# Reshaping a nanobody against an ETS domain protein

We start with a nanobody that rests all three of its CDR loops on our target, an ETS domain-containing protein from a bilaterian animal.

Here is the target: MPNQGSGQIQLWQFLLELLADAASNAHCIAWEGGSGEFKLVDPDEVARKWGERKSKPNMNYDKLSRALRYYYDKNIMTKVHGKRYAYKFDFQGLAQACQNSMNGGSEISSAVQSLTPYQNSTLGL

And here is the starting binder: QLQLVESGGGLVQAGGSMRLSCAASRNFRLYIMGWHRQAPGKQRELVAKILVEIIEYADSVKGRFTISRDNTKNTVYLQMNSLKVEDTAVYYCAAFNLRSSVRYWGQGTQVTVSS

Co-folded model of the target and the binder:
Amino acid sequence: MPNQGSGQIQLWQFLLELLADAASNAHCIAWEGGSGEFKLVDPDEVARKWGERKSKPNMNYDKLSRALRYYYDKNIMTKVHGKRYAYKFDFQGLAQACQNSMNGGSEISSAVQSLTPYQNSTLGL
Amino acid sequence: QLQLVESGGGLVQAGGSMRLSCAASRNFRLYIMGWHRQAPGKQRELVAKILVEIIEYADSVKGRFTISRDNTKNTVYLQMNSLKVEDTAVYYCAAFNLRSSVRYWGQGTQVTVSS
């Protein structure tokens, strides 16, 4: 996994990387509650890790939390009301954000799908 | 690059159960993994998808189907319970790479539910 390319990583991708490795990161971020819900167990440590990844030493939770609020408008995640530091990913918004982050749009995936036999709706009839 | 191999399909009586498996050729930790199906004369439709701990089901299978994964075996499963004749379809495993937006498909496995 090339770390040199991670400088272009989006915050939502970074959070998912941390959540995917609970052994290393449960002390600061963990899945909690229903499907897609997670909590910043130690928000300052998450912000420090994010700053480290982006080479931004002045990163802090205030800045990170503003980026998370931007995701509400993009339907990438929502705040879990009544729980401090708790958020929930939105699956449809994540899929859209992935496609929007590709240079020139995500046509590689579309081109692969266009070359598959499933484009013929009568396949197998 | 990523290869997906489905297994576990076959013939089953209505009301029965069946488990599909999808073996991936490499780690899929940050892929959206999923199952789609295509019945004769129908468009391919999403059945279930999973990303890390995030799971989503089509309404028609909620409560009957369970998607799960075993990262140590690079395998995704679809447990199908209370099967109905309308679940008859070819089931495809799919993987979507979140970094590259490239999607991969398996060859499919036939599930036939008889009344």
């Amino acid at each position: 996994m090339p770390n040199q390319g991670s400088g272009q990583i989006q915050l939502w991708q970074f959070l998912l990387e941390l959540l995917a490795d609970a052994a290393s990161n449960a002390h600061c971020i963990a899945w909690e509650g229903g499907s897609g819900e997670f909590k910043l167990v130690d928000p300052d440590e998450v912000a420090r890790k994010w700053g480290e990844r982006k080479s931004k030493p002045n990163m802090n939770y205030d800045k990170l939390s503003r980026a998370l609020r931007y995701y509400y408008d993009k339907n990438i995640m929502t705040k879990v009301h009544g729980k401090r530091y708790a958020y929930k990913f939105d699956f449809q918004g994540l899929a859209q954000a992935c496609q929007n982050s590709m240079n020139g749009g995500s046509e590689i995936s579309s081109a692969v799908q266009s070359l598959t036999p499933y484009q013929n709706s009568t396949l197998g009839l | 690059q990523l290869q997906l191999v489905e297994s576990g399909g076959g013939l089953v009586q209505a009301g029965g159960s069946m488990r599909l498996s999808c073996a991936a050729s490499r780690n899929f930790r940050l892929y959206i993994m999923g199952w789609h199906r295509q019945a004769p004369g129908k468009q391919r439709e999403l059945v279930a998808k999973i990303l890390v701990e995030i799971i989503e089901y089509a309404d028609s299978v909620k409560g009957r189907f369970t998607i799960s994964r075993d990262n140590t075996k690079n395998t995704v499963y679809l447990q199908m319970n209370s099967l109905k004749v309308e679940d008859t379809a070819v089931y495809y495993c799919a993987a979507f790479n979140l970094r590259s937006s490239v999607r991969y498909w398996g060859q499919g496995t036939q599930v036939t539910v008889s009344s």

Numbering runs sequentially along each chain and follows no antibody scheme. CDR1 lies against the target helix carrying L16, E17 and A20. CDR2 covers an aromatic patch, the target's W31, F89 and F91, while CDR3 reaches its W12, C98 and M102.

Every structure and outcome we discuss is computed by a prediction model, and real binding may differ. In each round, a script makes swaps in the best binder so far, which we call the parent sequence.

## Round 1: I50Y/I54W

We begin in CDR2. I50 only grazes target F91, while I54 nestles among the target's W31, G36, F89 and F91. With both swaps, predicted binding is weaker, so we keep the parent sequence. The model cannot place this variant with confidence. Tryptophan may be too bulky for that hollow, though the tyrosine could also be responsible.

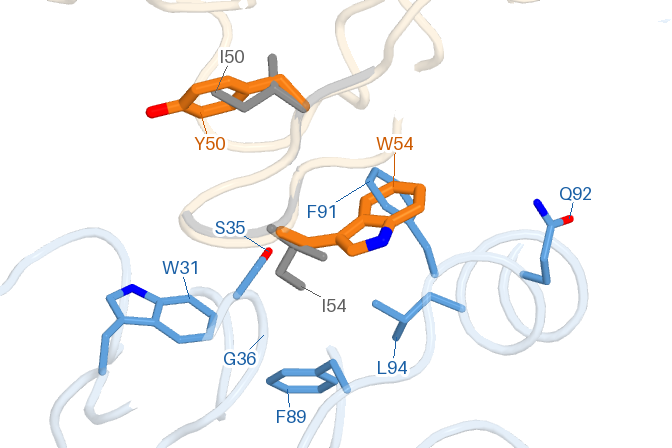
I54W/I50Y is laid onto the earlier pose, with old side chains gray, new ones orange, and target residues, including W31, F89 and F91, blue. Throughout, dashed lines are the polar contacts of just the one model drawn; a bond that most other predictions lack is treated as absent in the text.

## Round 2: E56I/R99K

E56 touches target F91 and hydrogen-bonds to Q92. R99 forms a salt bridge with target E17, close to the like-charged R53. Predicted affinity is lower, and we drop the pair. No reliable pose emerges, but isoleucine's side chain cannot hydrogen-bond and lysine has less reach than arginine, so either polar link might suffer.

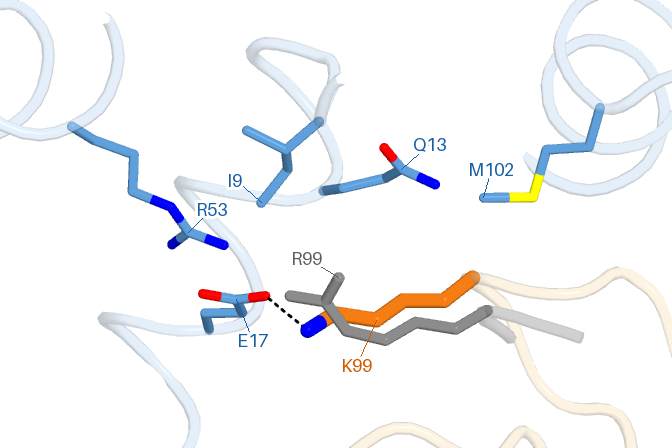
R99K is shown near target Q13, E17 and R53.

## Round 3: R29N/V52L

R29, in CDR1, leans on target A20, and V52, in CDR2, touches both A20 and W31. This variant is predicted to bind far better and becomes the parent sequence.

The binder shifts. N29 stays on A20, while L52 keeps valine's contacts and also reaches target L16. Elsewhere, binder L98 leaves target C98, and binder R99 moves away from target R53. Leucine plausibly fills the hydrophobic space more fully, although we cannot separate the two swaps.

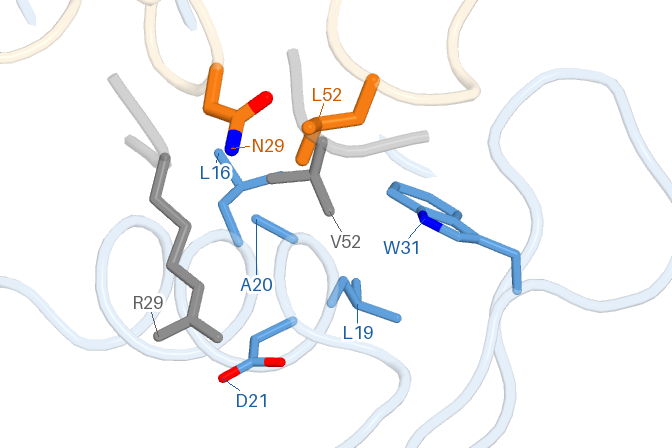
V52L/R29N appears beside target L16, A20 and W31.

## Round 4: L52E/S100F

L52 sits against the target's L16, A20 and W31, and S100, in CDR3, brushes its M102. Predicted binding is much weaker, so neither swap stays. In the shifted pose, E52 loses L16, and F100 still only skims M102. The likely cost is putting a charge against a greasy surface.

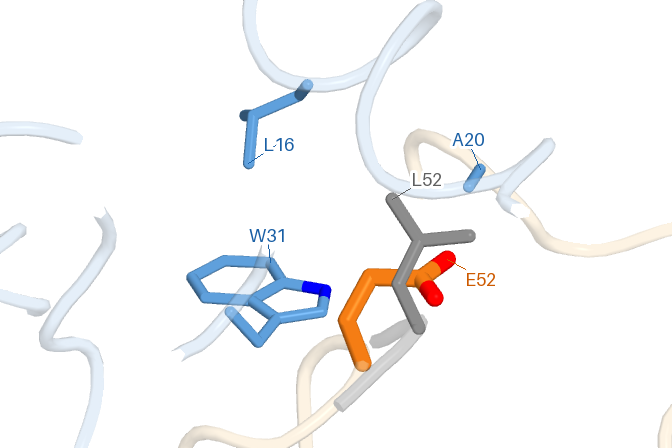
L52E is drawn with target L16, A20 and W31.

## Round 5: I54F/R103K

I54 occupies the hollow formed by target W31, G36, F89 and F91, while R103, in CDR3, just reaches target Q113. By the model, this variant is far less likely to bind, and the parent sequence stands. We have no trustworthy pose to inspect. Since lysine preserves the charge at 103, suspicion falls on the rigid ring at 54.

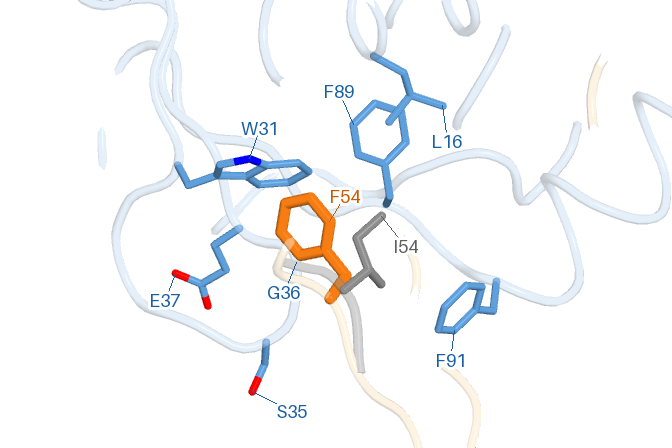
I54F is overlaid on the earlier pose among target W31, G36, F89 and F91.

## Round 6: L98N/Y104T

Both swaps are in CDR3, where L98 rests on target W12 and Y104 on target Q119. Together they are predicted to impair binding severely, and we discard them. The binder adopts a different pose, with N98 hydrogen-bonding to target Q96 and T104 making no lasting contact. Perhaps leucine against tryptophan is an anchor that a polar amide cannot replace.

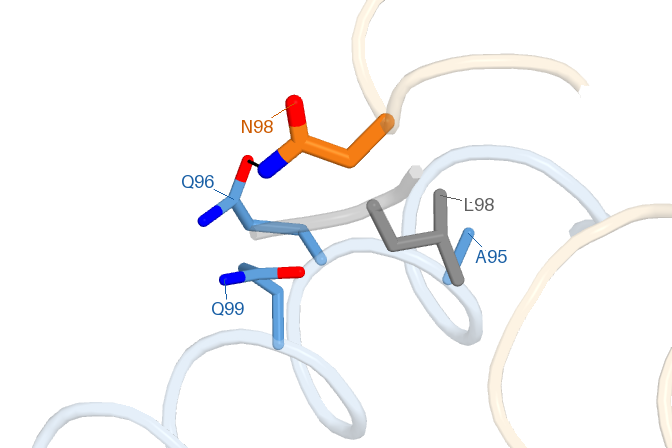
L98N is shown near target A95, Q96 and Q99, with the old binder laid onto the new pose.

## Round 7: F96I/V102L

Still in CDR3, F96 lies against target C98, and V102 grazes target Q113. Predicted affinity is about the same, so we stay with the parent sequence. The pose shifts, and neither new side chain holds a steady contact. That suggests the ring at 96 is dispensable.

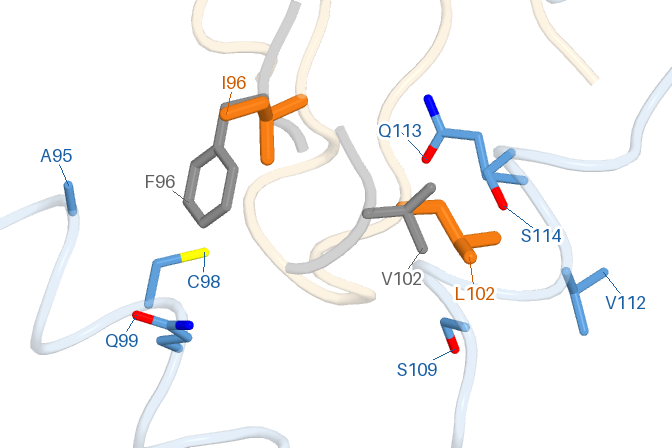
V102L/F96I appears with target residues including C98, Q99 and Q113.

## Round 8: L30V/R103I

L30, in CDR1, touches target L16, and R103 lightly meets target Q113. The variant is predicted to bind far worse and is set aside. As the binder shifts, V30 loses steady contact, I103 finds target A111, and binder F96 settles on target V112 and L115. Valine may be too short to hold CDR1 against its helix, and the new contacts apparently do not compensate.

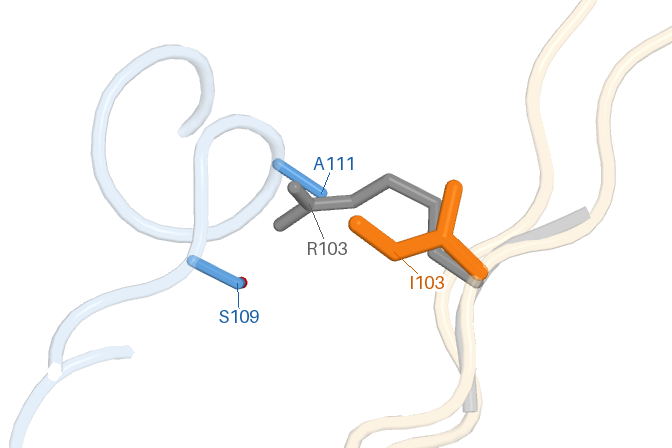
R103I is drawn by target S109 and A111, with the old binder superimposed on the new pose.

## Round 9: I54F/F96N

I54 sits in its aromatic hollow on the target, and F96 contacts target C98. Predicted binding is far weaker, leaving the parent sequence in place. Again the model finds no convincing pose. Aromatic residues at 54 have now fared poorly alongside different partner swaps, which points toward crowding, though N96 may contribute.

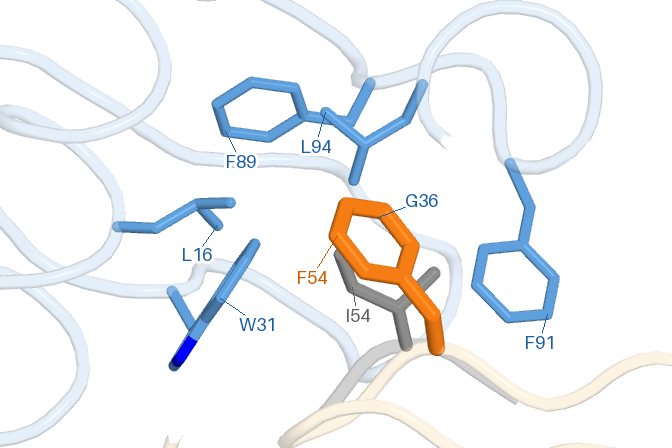
I54F is shown among target W31, F89, F91 and L94.

## Round 10: I54M/F96R

We take the same positions, I54 in the hollow and F96 on target C98. Predicted affinity is higher, and this becomes our parent sequence.

In a shifted pose, M54 keeps target G36, F89 and F91 but releases W31, and R96 lies against target M102. Binder L30 gains target A20, and binder L98 gains target L16 as binder L51 loses it. Binder R99 also returns near target R53. Flexible, unbranched methionine may fit where rings do not, but the arginine could share the credit.

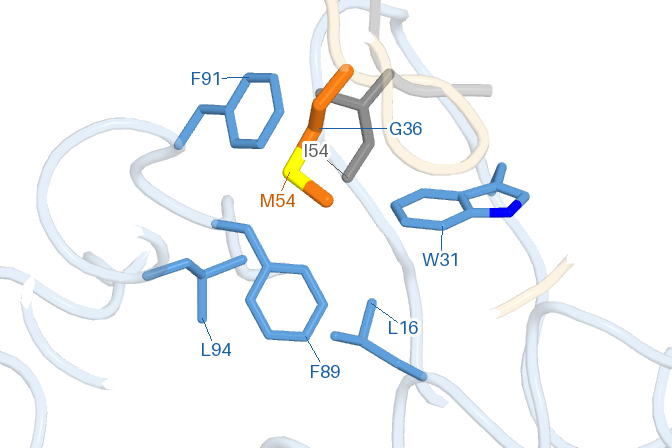
I54M appears with target W31, G36, F89 and F91.

## Round 11: L30K/R103T

L30 now rests on target E17 and A20, and R103 forms a salt bridge with target E107. These swaps are predicted to impair binding, so we leave them behind. The pose moves: K30 has no stable partner, T103 skims target Q119, and binder E53 gains a backbone hydrogen bond to target S35. As with valine, replacing L30 seems to loosen CDR1, even though lysine might have paired with E17.

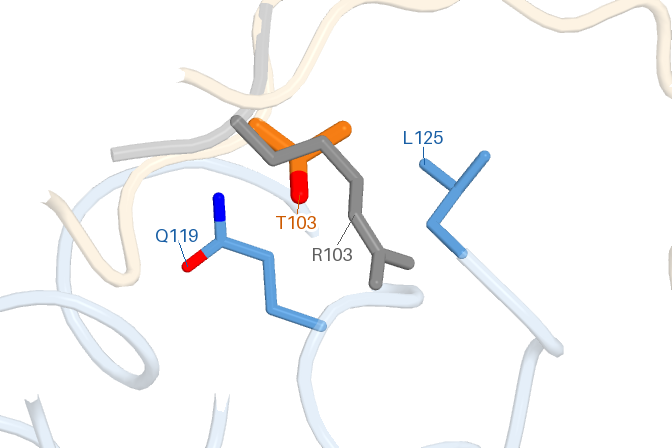
R103T is shown with target Q119 and L125, the old binder laid onto the new pose.

## Round 12: N29E/L52I

N29 hydrogen-bonds to the backbone of target A20, and L52 contacts the target's L16, A20 and W31. Predicted affinity is much lower, and the parent sequence stays. E29 touches A20 without the hydrogen bond, while I52 loses A20. Shape may matter here, since isoleucine branches closer to the backbone than leucine, but the lost bond is an equally plausible cause.

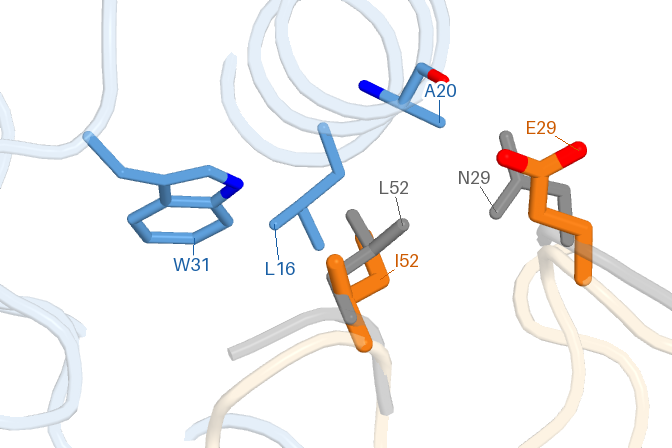
L52I/N29E is drawn against target L16, A20 and W31.

## Round 13: V102H/Y104G

At the end of CDR3, V102 brushes target S106 and Y104 leans on target Q113. Predicted binding is essentially unchanged, and we carry neither swap forward. The binder shifts, and neither new residue keeps a steady contact. Losing a whole tyrosine side chain at no clear cost suggests that these positions are peripheral.

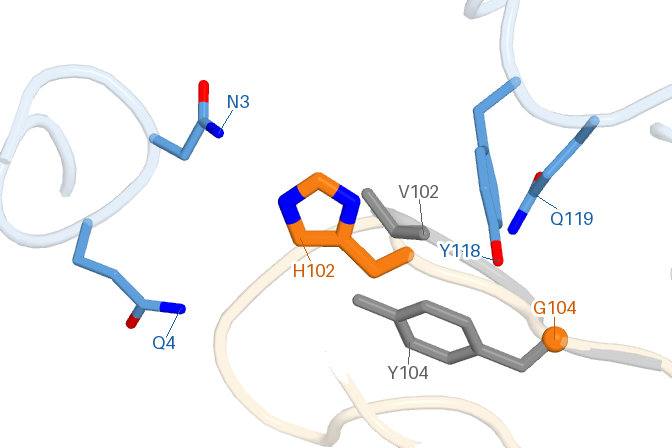
V102H/Y104G appears with target N3, Q4, Y118 and Q119, the old binder overlaid on the new pose.

## Round 14: E53Y/R103Y

E53, in CDR2, lies on target W31, while R103 pairs with target E107. The model makes this variant much less likely to bind, so it is dropped. The pose shifts, with Y53 still on W31 and Y103 without a lasting partner. The salt bridge is gone, but the contacts alone do not explain so large a decline.

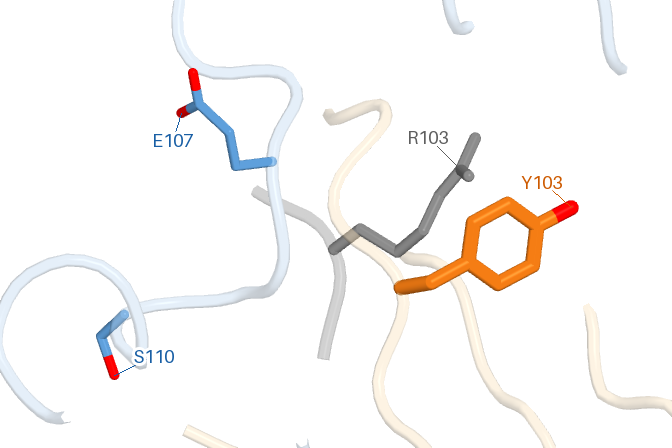
R103Y is shown near target E107 and S110.

## Round 15: S101G/R103L

The binder's S101 touches target M102, and R103 has its salt bridge to target E107. The pair is predicted to improve binding, giving us a new parent sequence.

G101 skims the target's C98, S101 and M102, and L103 meets L125, the target's last residue. Binder R96 gains a hydrogen bond to the L125 backbone, binder R99 reaches target Q13, and binder L30 releases target A20. So the salt bridge appears expendable. Leucine may help secure the target's tail, or glycine may let the loop settle.

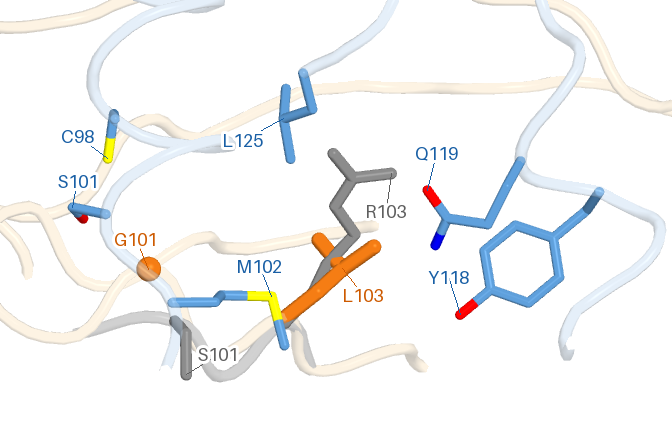
R103L/S101G is drawn with target C98, M102 and L125, the old binder laid onto the new pose.

## Round 16: A94V/S100W

In CDR3, A94 just reaches target L125, and S100 grazes the target's S6, S101 and M102. Predicted affinity hardly moves, and the parent sequence remains. V94 now rests on L125 and W100 on target G7. Binder E56 gains target Q92, while binder R99 trades packing against target Q13 for a backbone hydrogen bond. Extra contact near the target's presumably mobile ends may be worth little here.

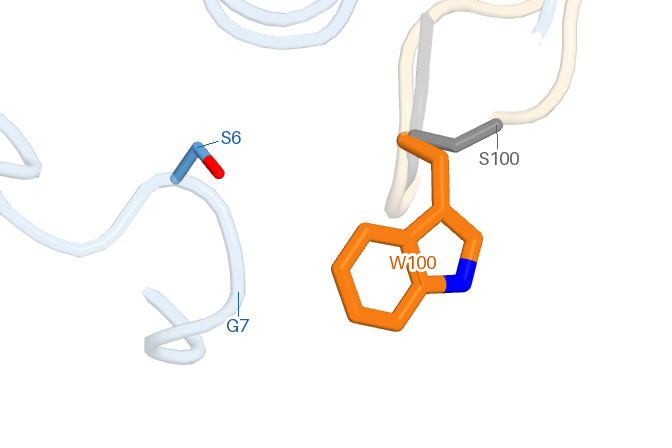
S100W appears beside target S6 and G7, with the old binder superimposed on the new pose.

## Round 17: Y31H/I32N

Back in CDR1, the binder's Y31 has no steady contact, whereas I32 touches the target's F91, A95 and L125. This variant is predicted to bind much worse, and we discard it. Its pose is too uncertain to read, but putting polar asparagine into that hydrophobic cluster is the likelier problem.

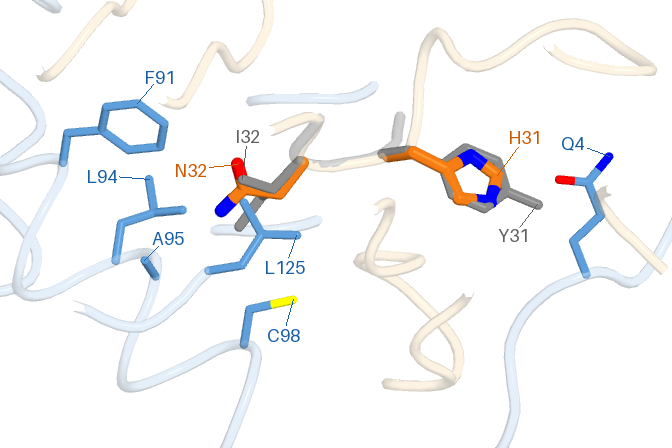
I32N/Y31H is laid onto the earlier pose near target F91, A95 and L125.

## Round 18: E56S/S100T

E56 rests against target F91, and S100 lightly touches the target's S6, S101 and M102. Predicted binding is about as strong as before, so we keep the parent sequence. S56 still contacts F91 and T100 meets target I108, while binder R99 moves off target Q13 and away from R53. The charge at 56 seems unnecessary in this setting.

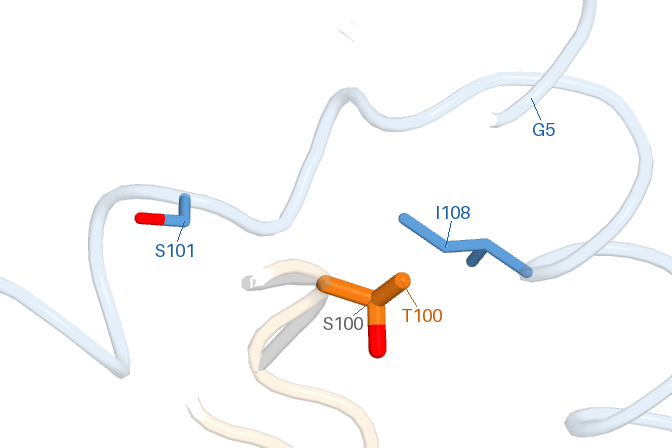
S100T is shown with target G5, S101 and I108, the old binder overlaid on the new pose.

## What this target wants from a binder

Our best design comes from round 15 and carries R29N/V52L/I54M/F96R/S101G/R103L. It is predicted to bind far better than the start, with a confidently modelled interface.

Here is its sequence: QLQLVESGGGLVQAGGSMRLSCAASRNFNLYIMGWHRQAPGKQRELVAKILLEMIEYADSVKGRFTISRDNTKNTVYLQMNSLKVEDTAVYYCAARNLRSGVLYWGQGTQVTVSS

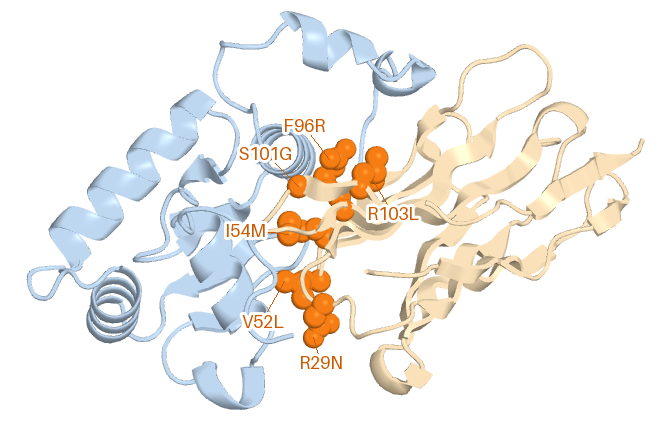
The whole final complex shows the target in pale blue and the binder in pale orange, with side chains that differ from the start as orange spheres.

Because swaps always come in pairs, our lessons about single positions are inferences. The predictions favor a well-fitted hydrophobic core: leucine at binder position 52 against target L16, A20 and W31, and flexible methionine at 54 against target G36, F89, F91 and L94. Around these, they favor keeping the binder's L30 on target E17, I32 on target F91, and L98 on target W12 and L16, with neutral asparagine at 29. In CDR3, they favor R96 and L103 meeting target L125, alongside glycine at 101.

The predictions disfavor aromatic rings at binder position 54, charge or early branching at 52, shorter or charged residues at 30, and polar residues at 32 or 98. Positions 94, 102 and 104 look more forgiving, as do serine at 56 and threonine or tryptophan at 100, but changes there bring no clear predicted gain.